Shaping a minibinder against a DUF3237 protein

The target was a DUF3237 domain-containing protein from Pseudomonadota: MAQDPGMRGEKIYECDLALTGVTDYGVSMDDILAGKQAVPLQGARFDLHIDGPCQGRLSGRQHGVDYLRMRADGRIDLDLHVIVDTDDGHRIALSGDGQAALRNGEPVVDIFANIRLTTASKEYAWVNQLQIWSVGAGDLATRRIRVTAYMQ

The starting design was an 82-residue helical minibinder: SDEEREKALERFEEEEYTLRQAFFYAYLAARFRGRSEEEAFEFAQEAVREYAEEQGDDDAEEVLEEVEEARESGSLDELFRQ

The site centred on two target loops, one around Pro107 and the other around Ala141, flanked by the helical Leu33 and the charged Asp139 and Arg146. The binder laid its second helix across these loops, with further contacts from its first and fifth helices. All structures and binding effects here were computed rather than measured, and may be mistaken. Each step was compared with the parent sequence, meaning the best design up to that point.

1. The first step changed Gln21 to Asn, Tyr25 to Leu and Phe80 to Met. On the target, Gln21 had touched Thr142, Phe80 had touched Ala141, and Tyr25 had hydrogen-bonded to Glu106 while resting on Pro107 and Ala141. The trio was predicted to impair binding severely, leaving no reliable placement for the binder. Losing two aromatic rings and a hydroxyl may have removed too much support.

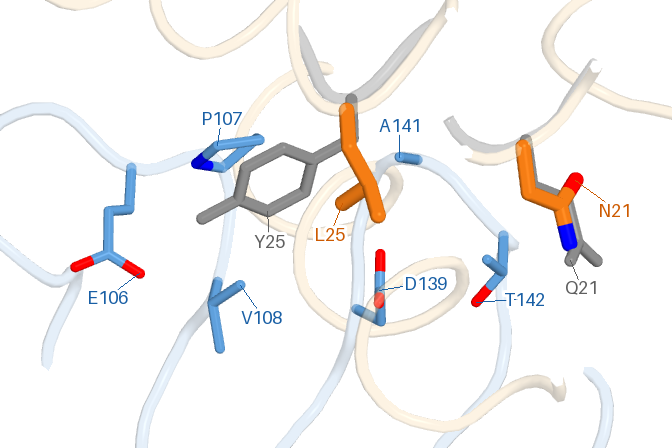
Tyr25 to Leu and Gln21 to Asn, overlaid on the parent's pose near target Glu106, Pro107 and Thr142, with old side chains gray, new ones orange and target residues blue. These views use one predicted model apiece and draw its polar contacts as dashes; the discussion ignores those that don't recur across predictions.

2. Next came Phe43 to Leu and Glu46 to Arg, at third-helix positions with no lasting target contact. The pair was predicted to improve binding and entered the parent sequence. Neither new residue reached the target, but binder Arg81 gained a salt bridge to target Asp30, and Phe80 met target Leu140, while Leu28 left target Ala141. Any benefit was presumably indirect.

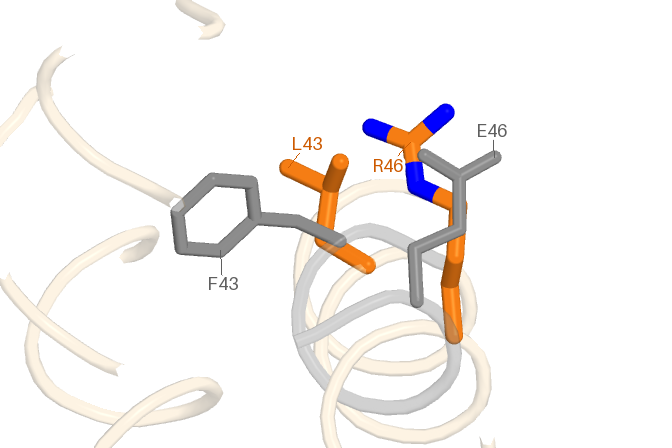
Phe43 to Leu and Glu46 to Arg, with no target residue close enough to draw.

3. Gln21, against target Thr142, became Phe, and Phe32 became Arg. The old ring had nestled among the target's Leu33, Leu102, Glu106, Pro107 and Leu140. These substitutions were predicted to destabilize the complex greatly, and no clear binding mode emerged. A charge in that largely nonpolar patch was a likely cost, though the added bulk at 21 could also have contributed.

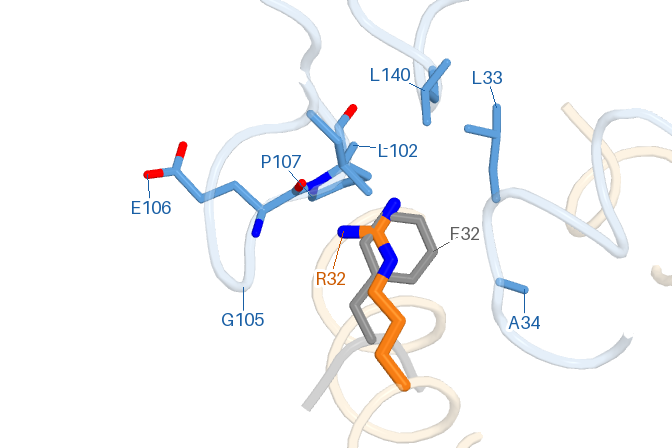
Phe32 to Arg, overlaid on the parent's pose among target Leu33, Leu102, Pro107 and Leu140.

4. Two conservative substitutions followed, Leu28 to Ile and Arg31 to Lys. Leu28 had lain against target Pro107 and Leu140, and Arg31 had grazed target Ala34. Binding was predicted to stay about the same, so the parent sequence stood. Ile28 kept only Pro107, and Lys31 sat near the like charge of target Lys36. Preserving each side chain's character apparently sufficed.

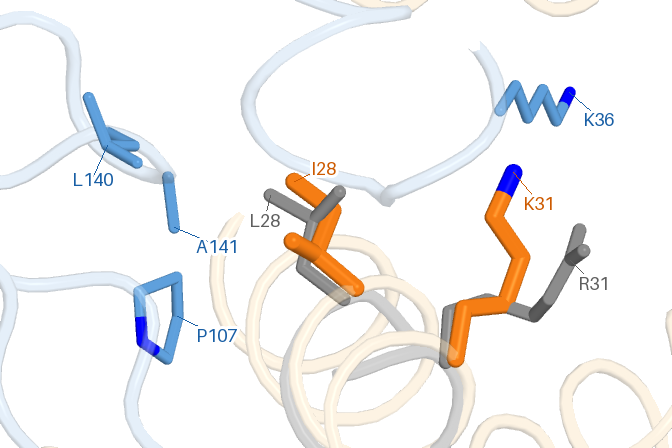
Leu28 to Ile and Arg31 to Lys, near target Lys36, Pro107 and Leu140.

5. This step changed Tyr17 to Trp and Phe32 to Leu. From its loop, Tyr17 had hydrogen-bonded to target Asp139 and leaned on Thr142, while Phe32 had filled the nonpolar patch. The variant was predicted to impair binding sharply and could not be placed with confidence. Trp is larger than Tyr and lacks its hydroxyl, and Leu covers less surface than Phe, so either might have been responsible.

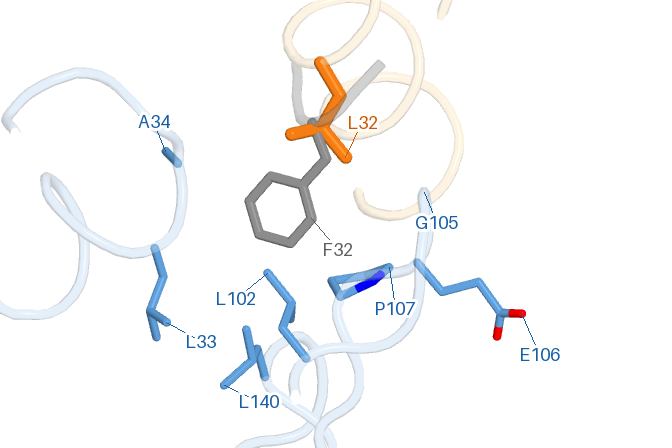
Phe32 to Leu, overlaid on the parent's pose beside target Leu33, Leu102 and Pro107.

6. Phe32 to Leu returned, now with Arg31 to Tyr and Arg81 to Tyr. Arg31 had skimmed target Ala34 beside Phe32's patch, and Arg81 had paired with target Asp30 near Arg143. Together they were predicted to destabilize the complex badly, with no dependable pose remaining. Tyr could not replace the salt bridge at 81, one plausible cause among the three substitutions.

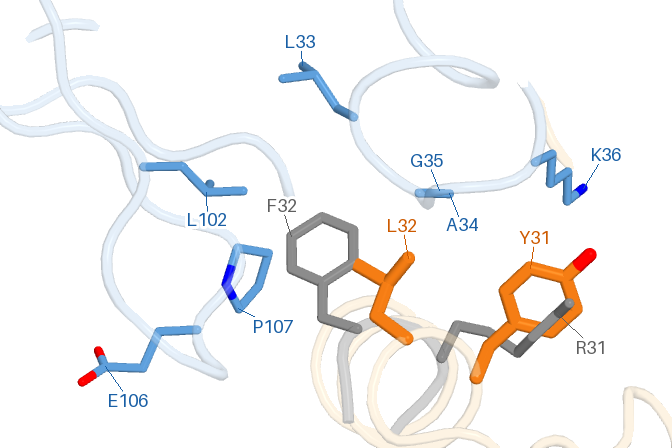
Phe32 to Leu and Arg31 to Tyr, overlaid on the parent's pose near target Leu33, Ala34 and Lys36.

7. Here Glu16 went to Gly, Gln21 to Glu and Glu42 to Ala. Only Gln21 had held a steady contact, with target Thr142. The step was predicted to leave binding essentially unchanged and was not kept. Glu21 made the same contact, probably because it matches Gln in length and shape, and the other two positions stayed off the interface.

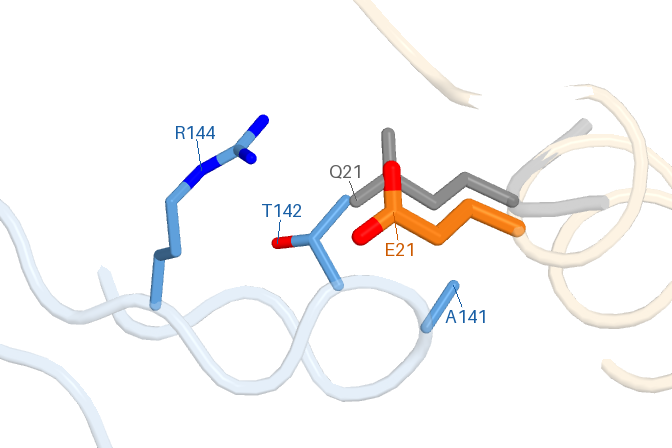
Gln21 to Glu, near target Ala141, Thr142 and Arg144.

8. Three second-helix residues changed: Phe24 to Leu, Arg31 to Leu and Phe32 to Ile. The first two had brushed target Ala141 and Ala34 respectively, and the third had occupied the patch around target Pro107. The set was predicted to impair binding heavily, and the binder's position became uncertain. Ile branches next to the backbone and may have fitted the patch poorly, though its effect was not isolated.

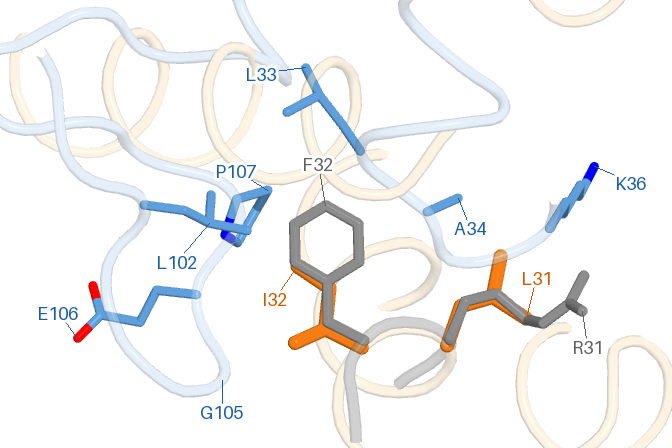
Phe32 to Ile and Arg31 to Leu, overlaid on the parent's pose near target Leu33, Lys36 and Pro107.

9. The next step combined Glu15 to Asp, Tyr25 to Leu and Arg31 to Gln. Glu15 had formed a salt bridge with target Arg146, Tyr25 had spanned both target loops, and Arg31 had lightly touched target Ala34. The complex was predicted to be strongly destabilized, with no trustworthy arrangement found. The shorter Asp may have fallen short of Arg146, and Leu could offer Glu106 no hydrogen bond.

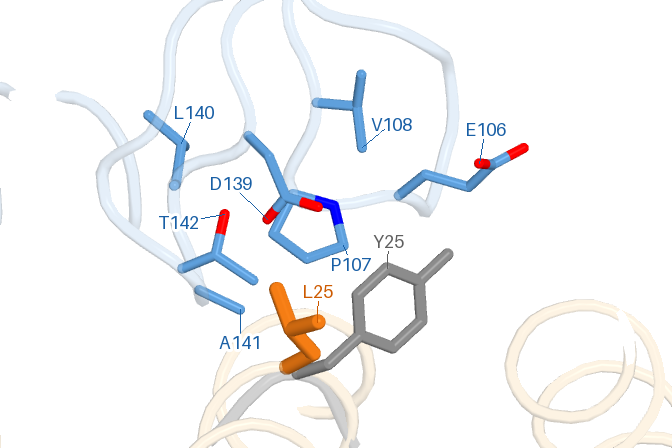
Tyr25 to Leu, overlaid on the parent's pose near target Glu106, Pro107 and Ala141.

10. Gln21 to Glu was tried again, with Ala29 to Ser and Phe80 to Asn. On the target, Gln21 had met Thr142, Ala29 had grazed Gly105 and Pro107, and Phe80 had covered Leu140 and Ala141. This combination was predicted to stabilize the complex and was carried forward. Glu21 kept its contact, Ser29 also brushed Glu106, and Asn80 hydrogen-bonded to the backbone of Ala141, against which binder Phe24 now settled. An amide suits exposed loop backbone, which may explain the gain, although the three substitutions shared the credit.

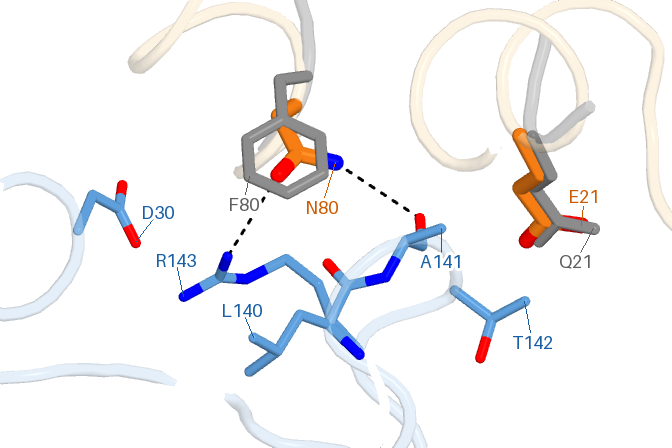
Phe80 to Asn and Gln21 to Glu, near target Leu140, Ala141 and Thr142.

11. Glu15, the partner of target Arg146, became Ala, and Phe32, whose patch now included target Ala34, became Val. The two were predicted to impair binding by a wide margin. Ala15 lost touch with the target and Val32 reached only Gly105, although binder Tyr17 added contact with target Asp139. Both side chains were probably too short, and Ala had no charge to offer.

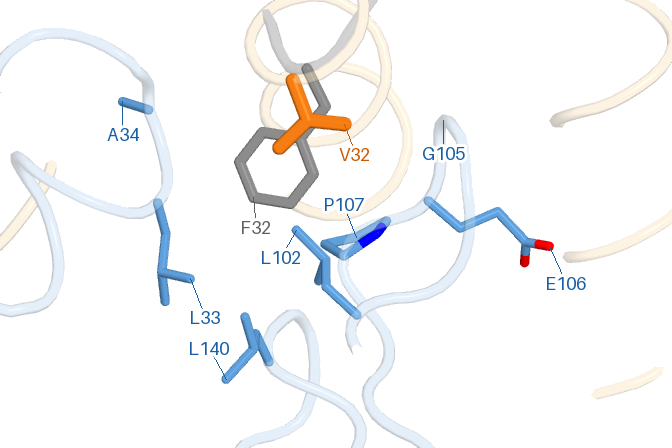
Phe32 to Val, among target Leu33, Leu102, Gly105 and Pro107.

12. This step changed Tyr17 to Phe and Arg31 to Glu. Tyr17 had engaged target Asp139 and Thr142, and Arg31 had sat near the like charge of target Lys36. The pair was predicted to destabilize the complex severely, and no convincing pose survived. Since Glu might have been expected to suit Lys36, suspicion fell on the missing hydroxyl at 17, without proof.

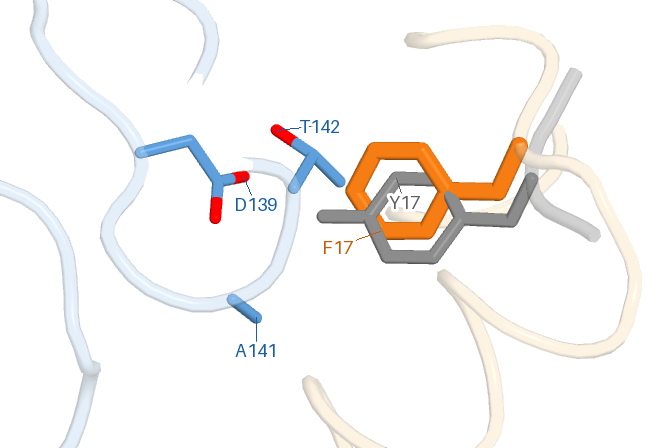
Tyr17 to Phe, near target Asp139, Ala141 and Thr142.

13. Phe32 to Leu was now paired with Asp77 to Met. Phe32 had covered the nonpolar patch, while Asp77, in the fifth helix, had faced the like charge of target Asp30. The step was predicted to improve binding and gave the new parent sequence. Met77 rested against Asp30, and Leu32 touched target Gly105, Glu106 and Pro107. Binder Arg31 moved from target Lys36 to hydrogen-bond with the backbone of Ala34, while Leu28 lost target Leu140. Relief of charge repulsion was a plausible reason, and Leu32 looked less likely to have been the sole problem in steps 5 and 6.

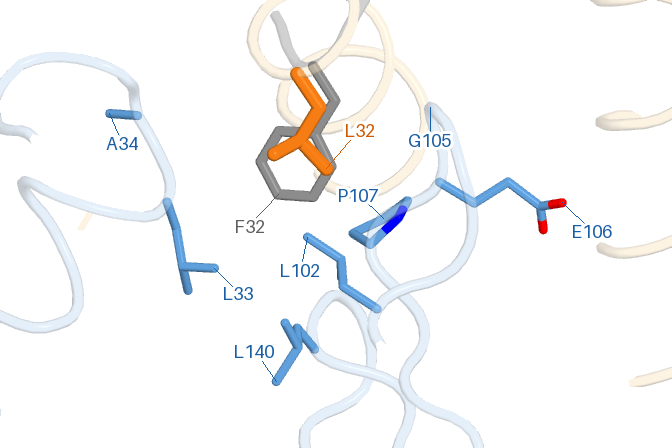
Phe32 to Leu, among target Leu33, Gly105, Glu106 and Pro107.

14. Leu32 then went to Asp and Arg81 to Val. Leu32 had lain along target Gly105 to Pro107, and Arg81 had bridged to target Asp30 while touching Arg143. Binding was predicted to be greatly impaired. Asp32 hydrogen-bonded to the backbone of Gly105, Val81 only grazed Arg143, and binder Tyr25 pressed closer to target Glu106. These contacts seemingly could not repay the lost packing and salt bridge.

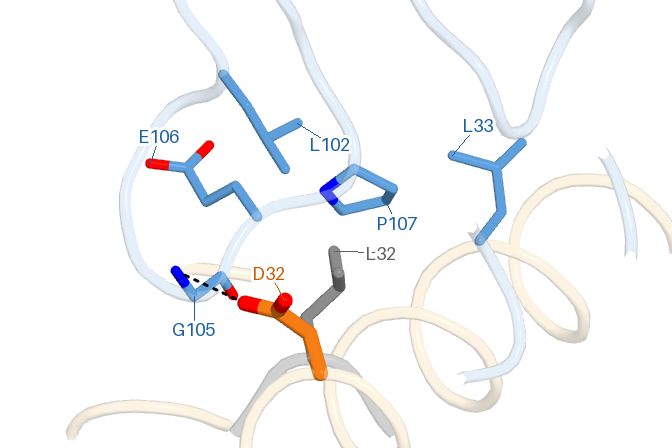
Leu32 to Asp, near target Gly105, Glu106 and Pro107.

15. Three arginines were replaced: Arg11 to Met, Arg33 to His and Arg81 to Glu. On the target, Arg11 had paired with Asp139 near Arg103, Arg33 had hydrogen-bonded to the backbone of Gly105, and Arg81 had paired with Asp30. The result was predicted to destabilize the complex considerably. His33 kept its hydrogen bond and added target Leu102 and Glu106 as neighbouring contacts shifted, but Met11 disengaged and Glu81 faced Asp30. Two lost salt bridges and a new repulsion probably outweighed the extra packing.

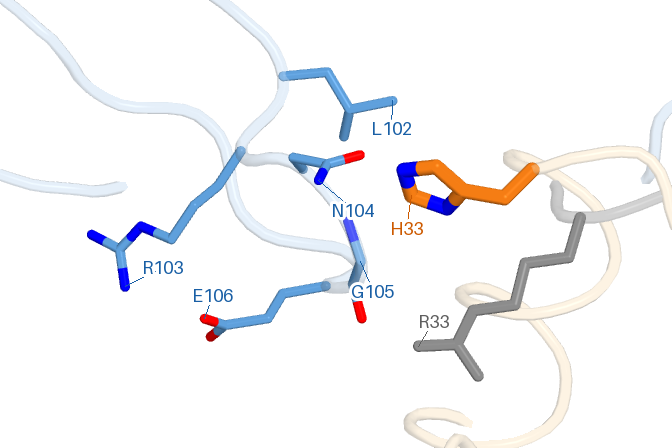
Arg33 to His, near target Leu102, Gly105 and Glu106.

16. This step changed Glu15 to Pro, Tyr25 to Val and Leu32 back to Phe. Glu15 had paired with target Arg146, Tyr25 had held target Glu106, Pro107 and Ala141, and Leu32 had lined the Pro107 loop. It was predicted to impair binding drastically, leaving the pose unresolved. Phe32 had served earlier parents, so the likelier causes were the loss of Tyr25 and an uncharged, helix-disrupting Pro at 15.

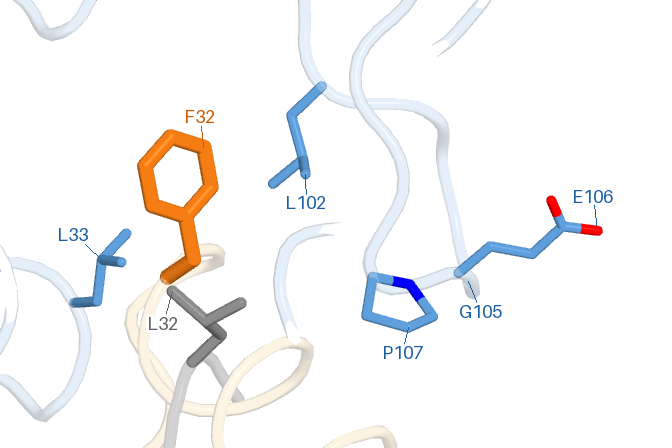
Leu32 to Phe, near target Leu33, Leu102 and Pro107.

17. Tyr25 to Leu came with Met77 to Leu. Tyr25 had linked the two target loops, and Met77 had touched target Asp30. The complex was predicted to be much destabilized, and the binder found no well-defined position. The substitution at 77 was chemically mild, so the lost ring and hydroxyl at 25 were the more probable cause, consistent with steps 1, 9 and 16.

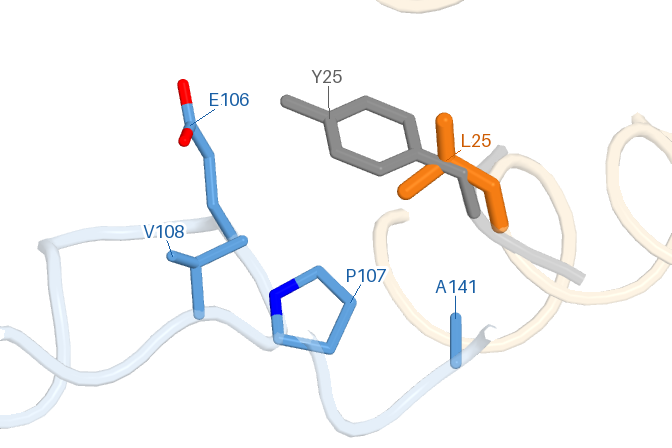
Tyr25 to Leu, near target Glu106, Pro107 and Ala141.

18. Lys7, which had no persistent target contact, became Arg, and Tyr17, against target Asp139 and Thr142, became Ser. These were predicted to impair binding profoundly, with no reliable complex modelled. Ser retains a hydroxyl but probably could not carry it as far as Asp139 or replace the ring on Thr142.

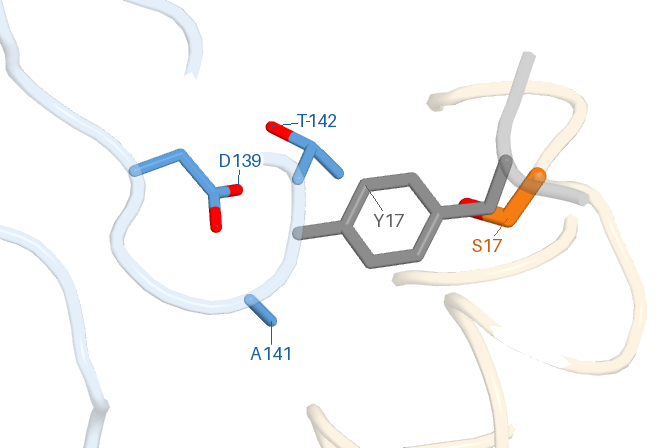
Tyr17 to Ser, near target Asp139, Ala141 and Thr142.

The best design was that of step 13, carrying Gln21 to Glu, Ala29 to Ser, Phe32 to Leu, Phe43 to Leu, Glu46 to Arg, Asp77 to Met and Phe80 to Asn. It was predicted to bind far better than the start, with a confidently modelled interface.

Its sequence was: SDEEREKALERFEEEEYTLREAFFYAYLSARLRGRSEEEAFELAQRAVREYAEEQGDDDAEEVLEEVEEARESGSLMELNRQ

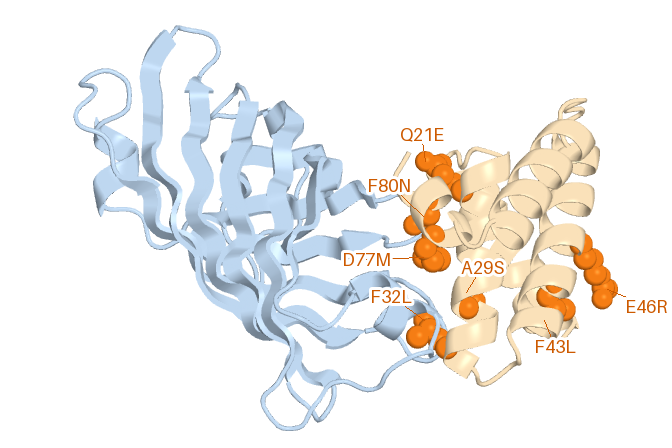
The final complex, with the target pale blue, the binder pale orange and side chains that differ from the start as orange spheres.

For this target, the predictions favored two binder tyrosines, each supplying a ring and a hydrogen bond: Tyr17 for the target's Asp139 and Thr142, and Tyr25 for its Glu106, Pro107 and Ala141. Every variant replacing either fared far worse, though always alongside other substitutions. Between and beside these contacts, the predictions favored nonpolar side chains along the second helix, with Phe at 24, Leu or Ile at 28, and Leu or Phe at 32. Variants with charged residues, Val or Ile at 32 did poorly.

Around this core, the favored pattern was complementary charge, with binder Arg11, Glu15 and Arg81 meeting target Asp139, Arg146 and Asp30. Binder Arg31, Arg33 and Asn80 hydrogen-bonded to the target backbone, in the final model at Ala34, Gly105 and Leu140, and either Gln or Glu served at 21. The predictions argued against shortening or neutralizing the salt-bridge partners, and against acids at 77 or 81 facing the target's Asp30, where Met and Arg respectively were preferred.